The target is a Post-SET domain-containing protein from Actinomycetota: MSERERRIGLNEAVFREVNEHVESLSQGTDALSIVCECGELSCTERLFVSPAKYEAVRAHAALFLVAPGHVAADVEDVVERSDGFEIVRKHEGEAQQIAEETDPRR

The starting binder is a nanobody of 118 residues: QVQLVETGGGLVQAGGSLRLSCATSGFRIEYSNVGWYRQAPGKERELVASIDQYGEIKYADSVKGRFTISRDNAKNTISLEMNSLKPDDTAVYYCNIWIPRGLRLNNWGQGTQVTVSS

The two are predicted to dock like this:
């Protein structure tokens, strides 16, 4: 795995950690306002995701929420497209291993 | 809530050593940017040392070769080992965490005073 791919994974983990913090502060809302979990440091996209959908994604360490089109296709695949966000899954191997090692729920 | 607590400061003679510790809670520092800053009286706070989220370390020119920053992910702590201390190192030292994209999670802590006598 290239250094670029490693840095993408680590950036995604940071933004996932931020979203865990955002989710922990929410109370009784119909939608969470979270950051895009893509690896791009300049991304300014916000996602609006139901708490139920958010929890379903977080239940699996290899799943991330990104803005439409923000998939890094060399390390992950889109597994669901919704209005305003996509769910991506890390490829098996080192990309998945980074996602698992950085899992906030481990 | 994210909290940062600095310890380890004190009075030391020039040429001496100190080790500062920053206990963090409410956020895992393993995948964040962390650093130590200092502020002397009448001066602006300056970055002393940092570890970015990829593990790359940077130091201010004035402390290179004398200070070592480290991170203990299991204890969620950040340390600053300071050797060959000079009177010009006298300051209040602060740790902090920052997140890319301009995201902020915490305020500055109280800091820990380091005083280096000649």
């Amino acid at each position: 795995m290239s250094e670029r791919e490693r840095r993408i994974g680590l950036n995604e983990a940071v933004f996932r950690e931020v979203n865990e913090h955002v989710e922990s502060l929410s109370q009784g809302t119909d939608a969470l306002s979270i950051v895009c979990e893509c690896g791009e440091l300049s991304c300014t996209e916000r996602l609006f995701v139901s708490p139920a959908k958010y929890e379903a994604v977080r239940a699996h360490a290899a799943l991330f929420l990104v803005a439409p089109g923000h998939v890094a296709a060399d390390v992950e695949d889109v597994v669901e497209r919704s209005d305003g966000f996509e769910i991506v899954r890390k490829h098996e191997g080192e990309a998945q291993q980074i996602a698992e090692e950085t899992d906030p729920r481990r | 809530q994210v909290q940062l607590v600095e310890t380890g400061g004190g009075l030391v003679q020039a040429g001496g050593s100190l080790r500062l510790s920053c206990a963090t809670s409410g956020f895992r520092i393993e995948y964040s940017n962390v650093g130590w800053y200092r502020q002397a009286p009448g001066k602006e706070r300056e970055l002393v040392a940092s570890i970015d989220q990829y593990g790359e370390i940077k130091y201010a020119d004035s402390v290179k070769g004398r200070f070592t920053i480290s991170r203990d992910n299991a204890k969620n702590t950040i340390s600053l080992e300071m050797n060959s201390l000079k009177p010009d190192d006298t300051a209040v030292y602060y740790c902090n965490i920052w997140i890319p994209r301009g995201l902020r999670l915490n305020n500055w802590g109280q800091g820990t005073q380091v005083t280096v006598s000649s």

The site centres on a helical stretch of the target, where hydrophobic Leu10, Val14, Phe15 and Val18 lie among Arg7, Asn11, Glu17 and His21. It also takes in a cysteine-rich loop from Cys36 to Cys43 and the region around Thr102. The nanobody meets this surface with its three binding loops, CDR1, CDR2 and CDR3. Numbering runs sequentially along each chain and follows no antibody scheme.

All structures and binding effects here are computed, not measured. Each step mutates the working design, meaning the best so far, and is compared with it.

Step 1 makes Pro100Arg and Arg101Asp in CDR3, and the pair is predicted to be highly deleterious. Both original residues rest against target Phe15 and Leu41, and Arg101 also hydrogen bonds to the backbone of target Cys36, Cys38, Glu40 and Cys43. The mutant cannot be placed reliably on the target. A short, negative aspartate cannot donate hydrogen bonds as arginine does, a plausible cause, though the loss of proline may contribute.

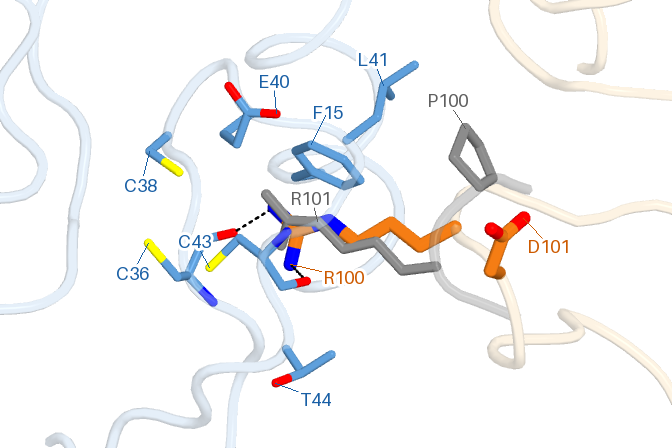
Pro100Arg and Arg101Asp near target Phe15, Leu41 and Cys43, with old side chains gray, new ones orange and target residues blue. Dashes in these pictures mark polar contacts in a single prediction; the discussion ignores those that don't recur across predictions.

Step 2 combines Tyr31Leu in CDR1 with Leu103Ile in CDR3, and the result is predicted to bind more tightly. Tyr31 touches target Leu10 and Thr102 and hydrogen bonds to the backbone of target Glu101, whereas leucine lies against target Val14, Glu17 and Thr102. Ile103 keeps target Phe15 and Val18 but loses Val35. The smaller residue at 31 may fit the helix better, but the two effects cannot be separated. Both mutations enter the working design.

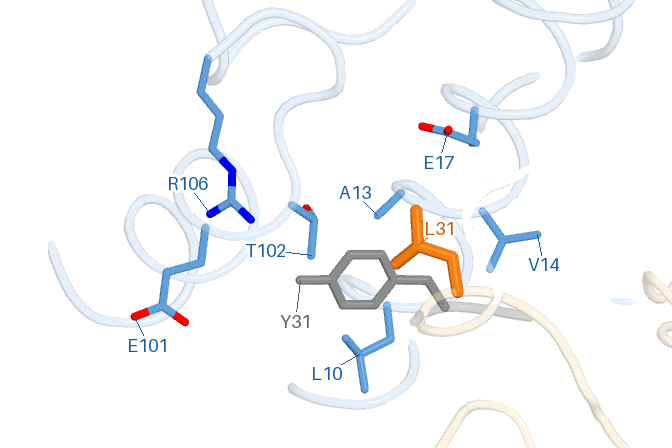
Tyr31Leu among target Leu10, Val14, Glu17 and Thr102.

Step 3, Phe27Pro in CDR1 with Arg101Val in CDR3, is far inferior by the score. In the working design, Phe27 covers target Glu17, Val18 and His21 while Arg101 holds the cysteine-rich loop. With proline and valine, no dependable binding arrangement emerges. Removing either the broad ring or the hydrogen bond donors could explain this.

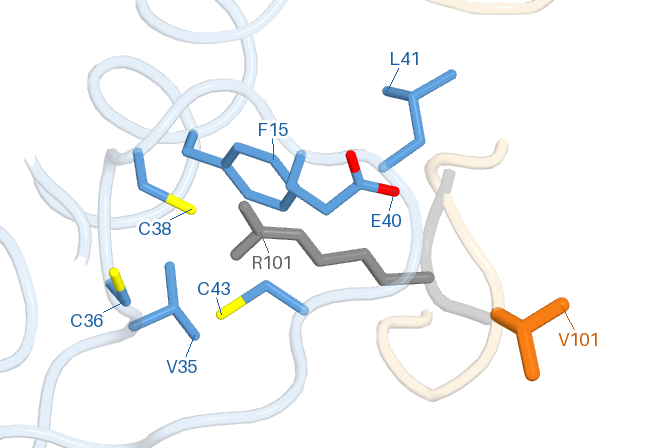
Arg101Val beside target Phe15, Cys36, Cys38, Glu40 and Cys43.

Step 4 pairs Phe27Val with Pro100Leu, giving a nanobody predicted to bind much more weakly. Leu100 retains proline's contacts with target Phe15 and Leu41 and adds Asn11, but Val27 makes no lasting contact with the target. The likelier cause is thus position 27, where valine seems too short to reach the helix.

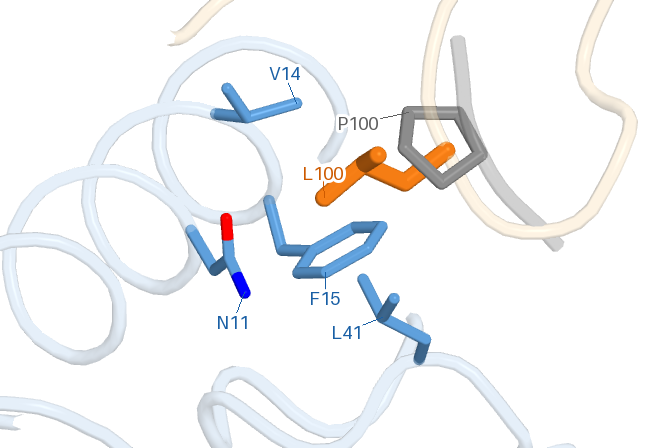
Pro100Leu with target Asn11, Val14, Phe15 and Leu41.

Step 5 introduces Ile99Val and Pro100Glu in CDR3, which together are predicted to be beneficial. Val99 touches target Val14 just as isoleucine does, and Glu100 keeps target Leu41 while giving up Phe15. Elsewhere, binder Arg101 loses target Leu41, and binder Arg28 no longer sits near the like charge of target Arg106. Less repulsion may help, but the contacts offer no clear explanation. Both mutations are carried forward.

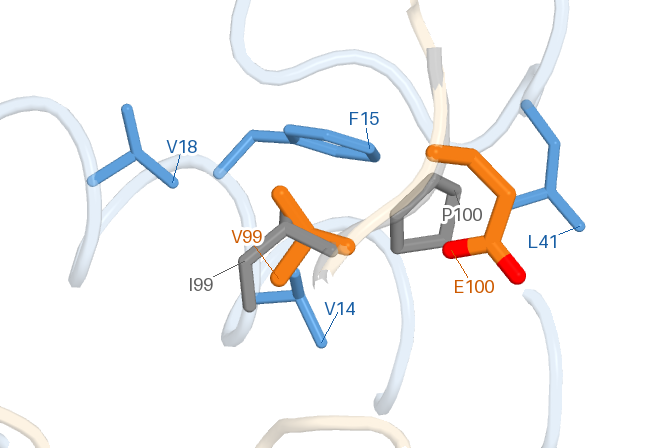
Ile99Val and Pro100Glu facing target Val14, Phe15, Val18 and Leu41.

Step 6 restores two starting residues through Glu100Pro and Ile103Leu, and the model finds this variant less likely to bind. Pro100 regains target Phe15, binder Arg101 regains target Leu41, and Leu103 trades target Val18 for Val35. Added contact evidently need not mean a better design. Glutamate at 100, isoleucine at 103 or both seem preferable, and both stay.

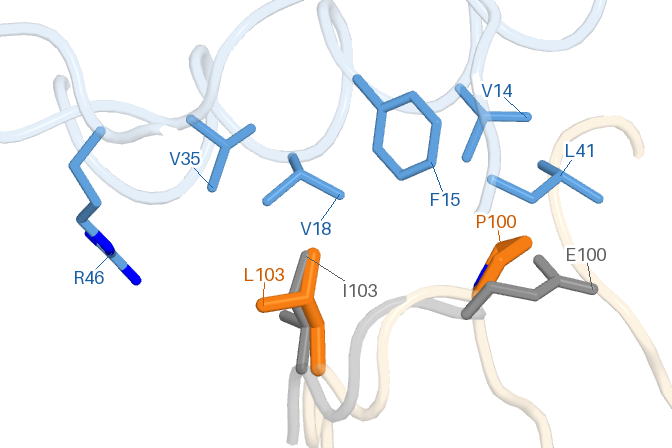
Glu100Pro and Ile103Leu near target Phe15, Val18, Val35 and Leu41.

In step 7, Leu31Ser and Arg101Ile are predicted to be very harmful. Beforehand, Leu31 leans on target Glu17 and Arg101 bonds to the backbone of the target loop; afterwards the nanobody has no well-defined position. Aspartate, valine and isoleucine at 101 all coincide with this result. That points to a need for arginine's reach and donor groups, although each replacement comes with a second mutation.

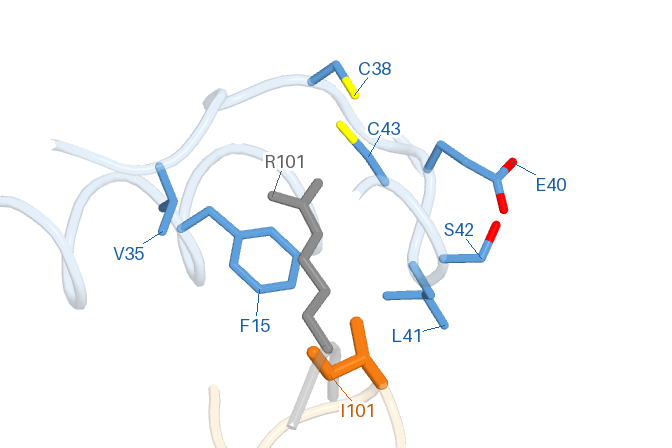
Arg101Ile, with the variant laid onto the earlier design's pose, near target Phe15, Cys38, Glu40 and Cys43.

Step 8 makes Arg104Glu in CDR3 alone, and it is predicted to be neutral. Neither side chain stays in contact with the target, which probably explains why even a charge reversal matters little. The working design keeps Arg104.

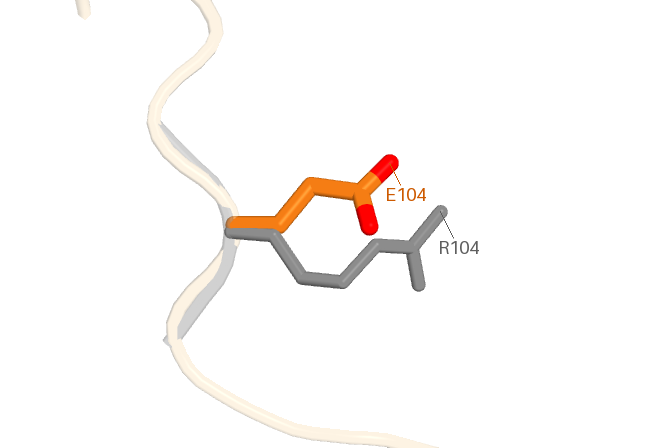
Arg104Glu, with no target residue close enough to be drawn.

Step 9 changes neighbours in CDR1, Phe27Arg and Arg28Ala, and the mutant is far less likely to bind, by the model. Phe27 ordinarily lies on target Glu17 and Val18, while Arg28 forms a salt bridge with target Glu17 and a hydrogen bond to the backbone of target Thr102. The mutant yields no trustworthy complex. Arginine may be a poor substitute for a ring over a hydrophobic valine, but this step cannot distinguish that from the loss of Arg28.

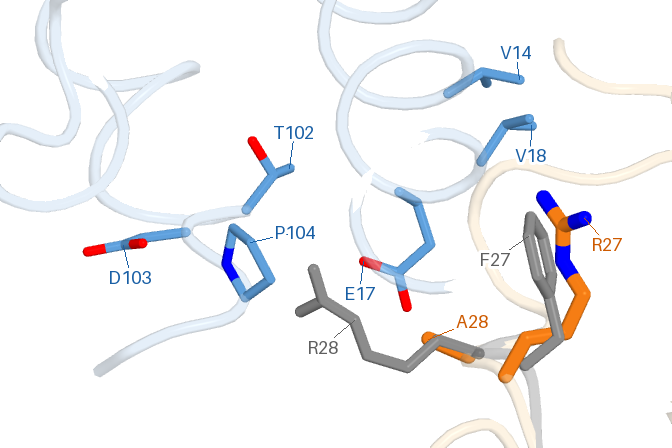
Phe27Arg and Arg28Ala, with the variant laid onto the earlier design's pose, near target Glu17, Val18 and Thr102.

Step 10, Tyr54Gln in CDR2, is predicted to be strongly deleterious. The tyrosine lies across target Arg7, Leu10 and Asn11 and hydrogen bonds to Asn11, while glutamine only grazes Arg7. The salt bridge from binder Glu56 to target Arg7 disappears too. As a single mutation, this isolates position 54. Glutamine can also form hydrogen bonds, so what is missing is probably the flat ring, which may also hold the neighbouring charges in place.

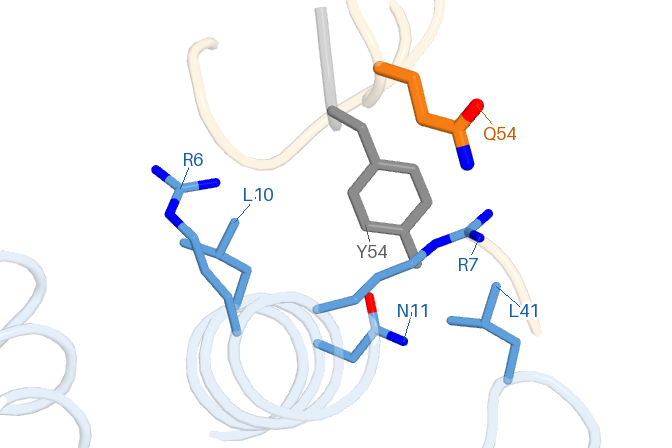
Tyr54Gln beside target Arg6, Arg7, Leu10 and Asn11.

Step 11 brings Leu31Val and Arg104Thr, a combination predicted to be harmless but no real gain. Val31 keeps the contact with target Glu17 and touches Thr102, and position 104 still has no stable partner. Binder Gln53 and Tyr54 pick up hydrogen bonds to the target without evident benefit. A smaller aliphatic residue appears acceptable at 31, but neither mutation is kept.

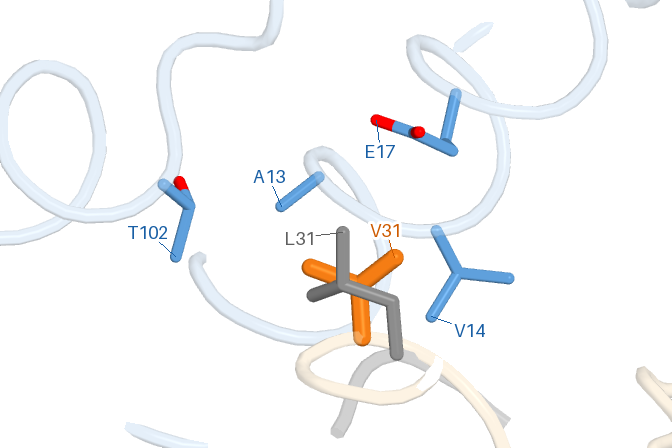
Leu31Val among target Ala13, Val14, Glu17 and Thr102.

Step 12 makes Gln53Tyr in CDR2, and this design is superior by the score. Glutamine only brushes target Asn11 and Leu41, whereas tyrosine settles against target Val14. The gain belongs to this one mutation, probably because the ring covers more of the hydrophobic face of the helix. Tyr53 joins the working design.

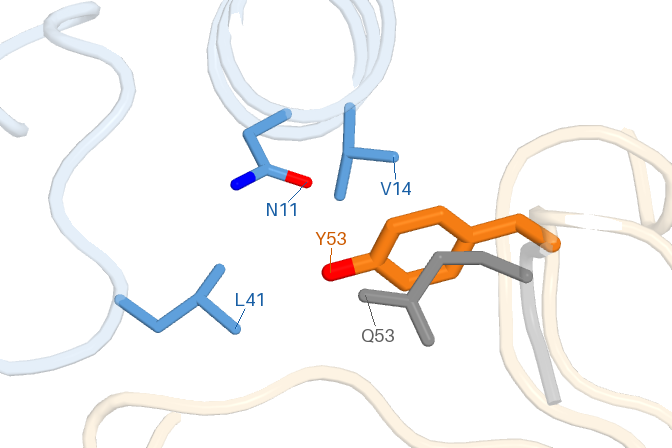
Gln53Tyr with target Asn11, Val14 and Leu41.

With Leu31Phe and Glu56Arg, step 13 is predicted to bind more weakly. Phe31 keeps leucine's contacts with target Val14, Glu17 and Thr102 and adds Ala13. In CDR2, however, Glu56's salt bridge to target Arg7 is lost, and Arg56 finds no steady partner. Replacing a complementary charge with a like one is the simpler explanation, though the bulkier residue at 31 may share the cost.

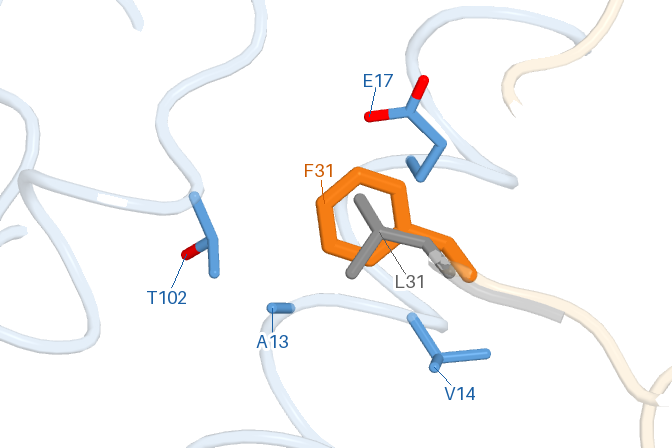
Leu31Phe against target Ala13, Val14, Glu17 and Thr102.

Step 14, Arg28Asn, comes out about level by the score. Asparagine gives up the salt bridge to target Glu17 and the hydrogen bond to target Thr102, but still touches Glu17 and bonds to it through its own backbone. Binder Phe27 and Leu31 gain contacts with target Val22 and Ala13, respectively. This salt bridge therefore looks replaceable, which suggests that Phe27 is the greater loss in step 9. Arg28 stays.

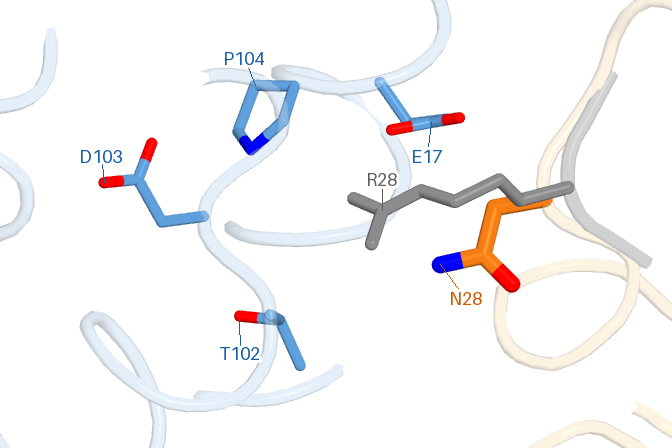
Arg28Asn near target Glu17, Thr102, Asp103 and Pro104.

Step 15 couples Tyr54Gln with Val99Phe and is far inferior by the score. Gln54 scarcely reaches target Leu10, and the Glu56 salt bridge is again lost. Phe99 contacts target Val18 instead of Val14, while binder Phe27 loses target Glu17 and Val18, perhaps crowded out by the new ring. Since Tyr54Gln is predicted to be very harmful alone, the separate cost of Phe99 is unknown.

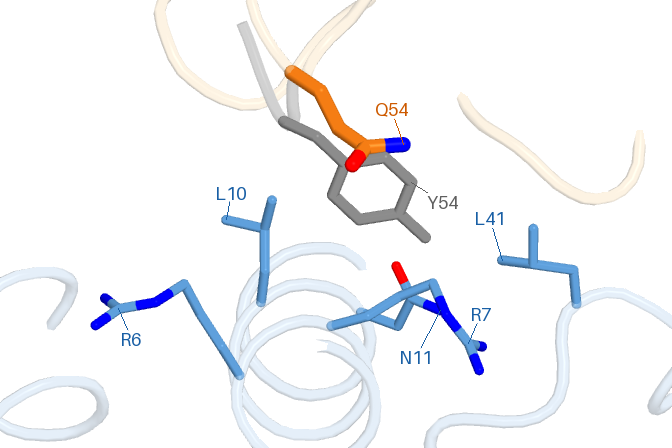
Tyr54Gln facing target Arg7, Leu10 and Asn11.

Step 16 makes Tyr53Ala and Val99Asn, leaving the nanobody much less likely to bind, by the model. Both original side chains press on target Val14, and without them no convincing placement is found. Shortening one and making the other polar plausibly strips Val14 of its hydrophobic cover, though the share of each is unresolved.

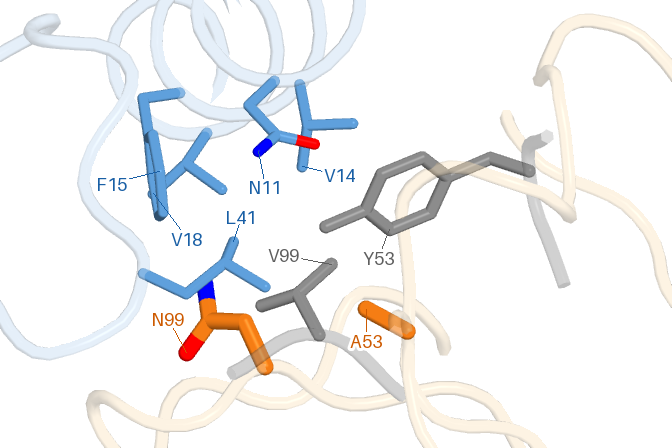
Tyr53Ala and Val99Asn around target Asn11, Val14, Phe15 and Val18.

In step 17, Phe27Tyr and Tyr54Ser together are predicted to be harmful. Tyr27 preserves the ring's contacts with target Glu17, Val18 and His21 and adds a hydrogen bond to the Val18 backbone. Ser54 hardly meets target Leu10, and binder Glu56 loses target Arg7, although binder Tyr53 takes up contacts with target Leu10 and Asn11. The missing ring at 54 is the probable cause. The setback is smaller than with Tyr54Gln, but that does not establish a benefit from Tyr27, and neither mutation is kept.

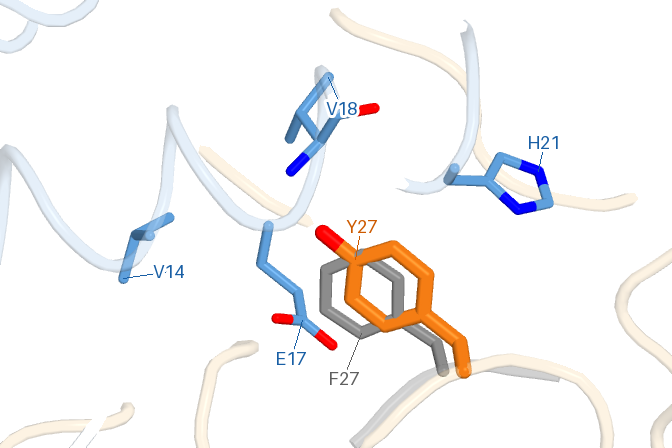
Phe27Tyr beside target Val14, Glu17, Val18 and His21.

The best design overall is the one from step 12, carrying Tyr31Leu, Gln53Tyr, Ile99Val, Pro100Glu and Leu103Ile. It is far superior to the start by the score, and its interface is predicted with confidence.

Its sequence is: QVQLVETGGGLVQAGGSLRLSCATSGFRIELSNVGWYRQAPGKERELVASIDYYGEIKYADSVKGRFTISRDNAKNTISLEMNSLKPDDTAVYYCNIWVERGIRLNNWGQGTQVTVSS

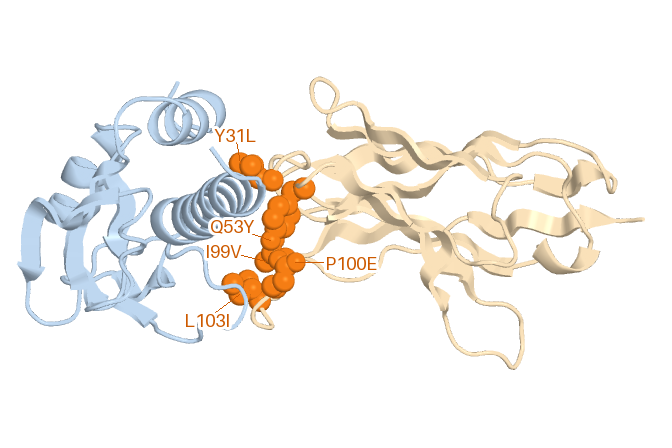
The whole final complex, with the target pale blue, the binder pale orange and side chains that differ from the start as orange spheres.

The predictions favor a binder that covers the hydrophobic face of the target helix while hydrogen bonding to the cysteine-rich loop. Along the helix, they favor aromatic rings at three binder positions: Tyr54 over target Arg7, Leu10 and Asn11, Tyr53 on target Val14, and Phe27 over target Glu17, Val18 and His21. At the loop they favor binder Arg101, whose long side chain donates hydrogen bonds to the backbone. Single mutations support the two tyrosines, while the case for Phe27 and Arg101 rests on paired changes.

Around these, the favored binder has aliphatic residues at 31 and 99 against target Val14, and at 103 against target Phe15 and Val18. It has a glutamate at 56 opposite target Arg7, and another at 100 whose role is less clear. Binder positions 28 and 104 appear to allow some variation. The changes to avoid, by the predictions, are replacing Arg101, putting non-aromatic residues at 27 or 54, placing a positive charge at 56, and removing the hydrophobic side chains at 53 and 99 together.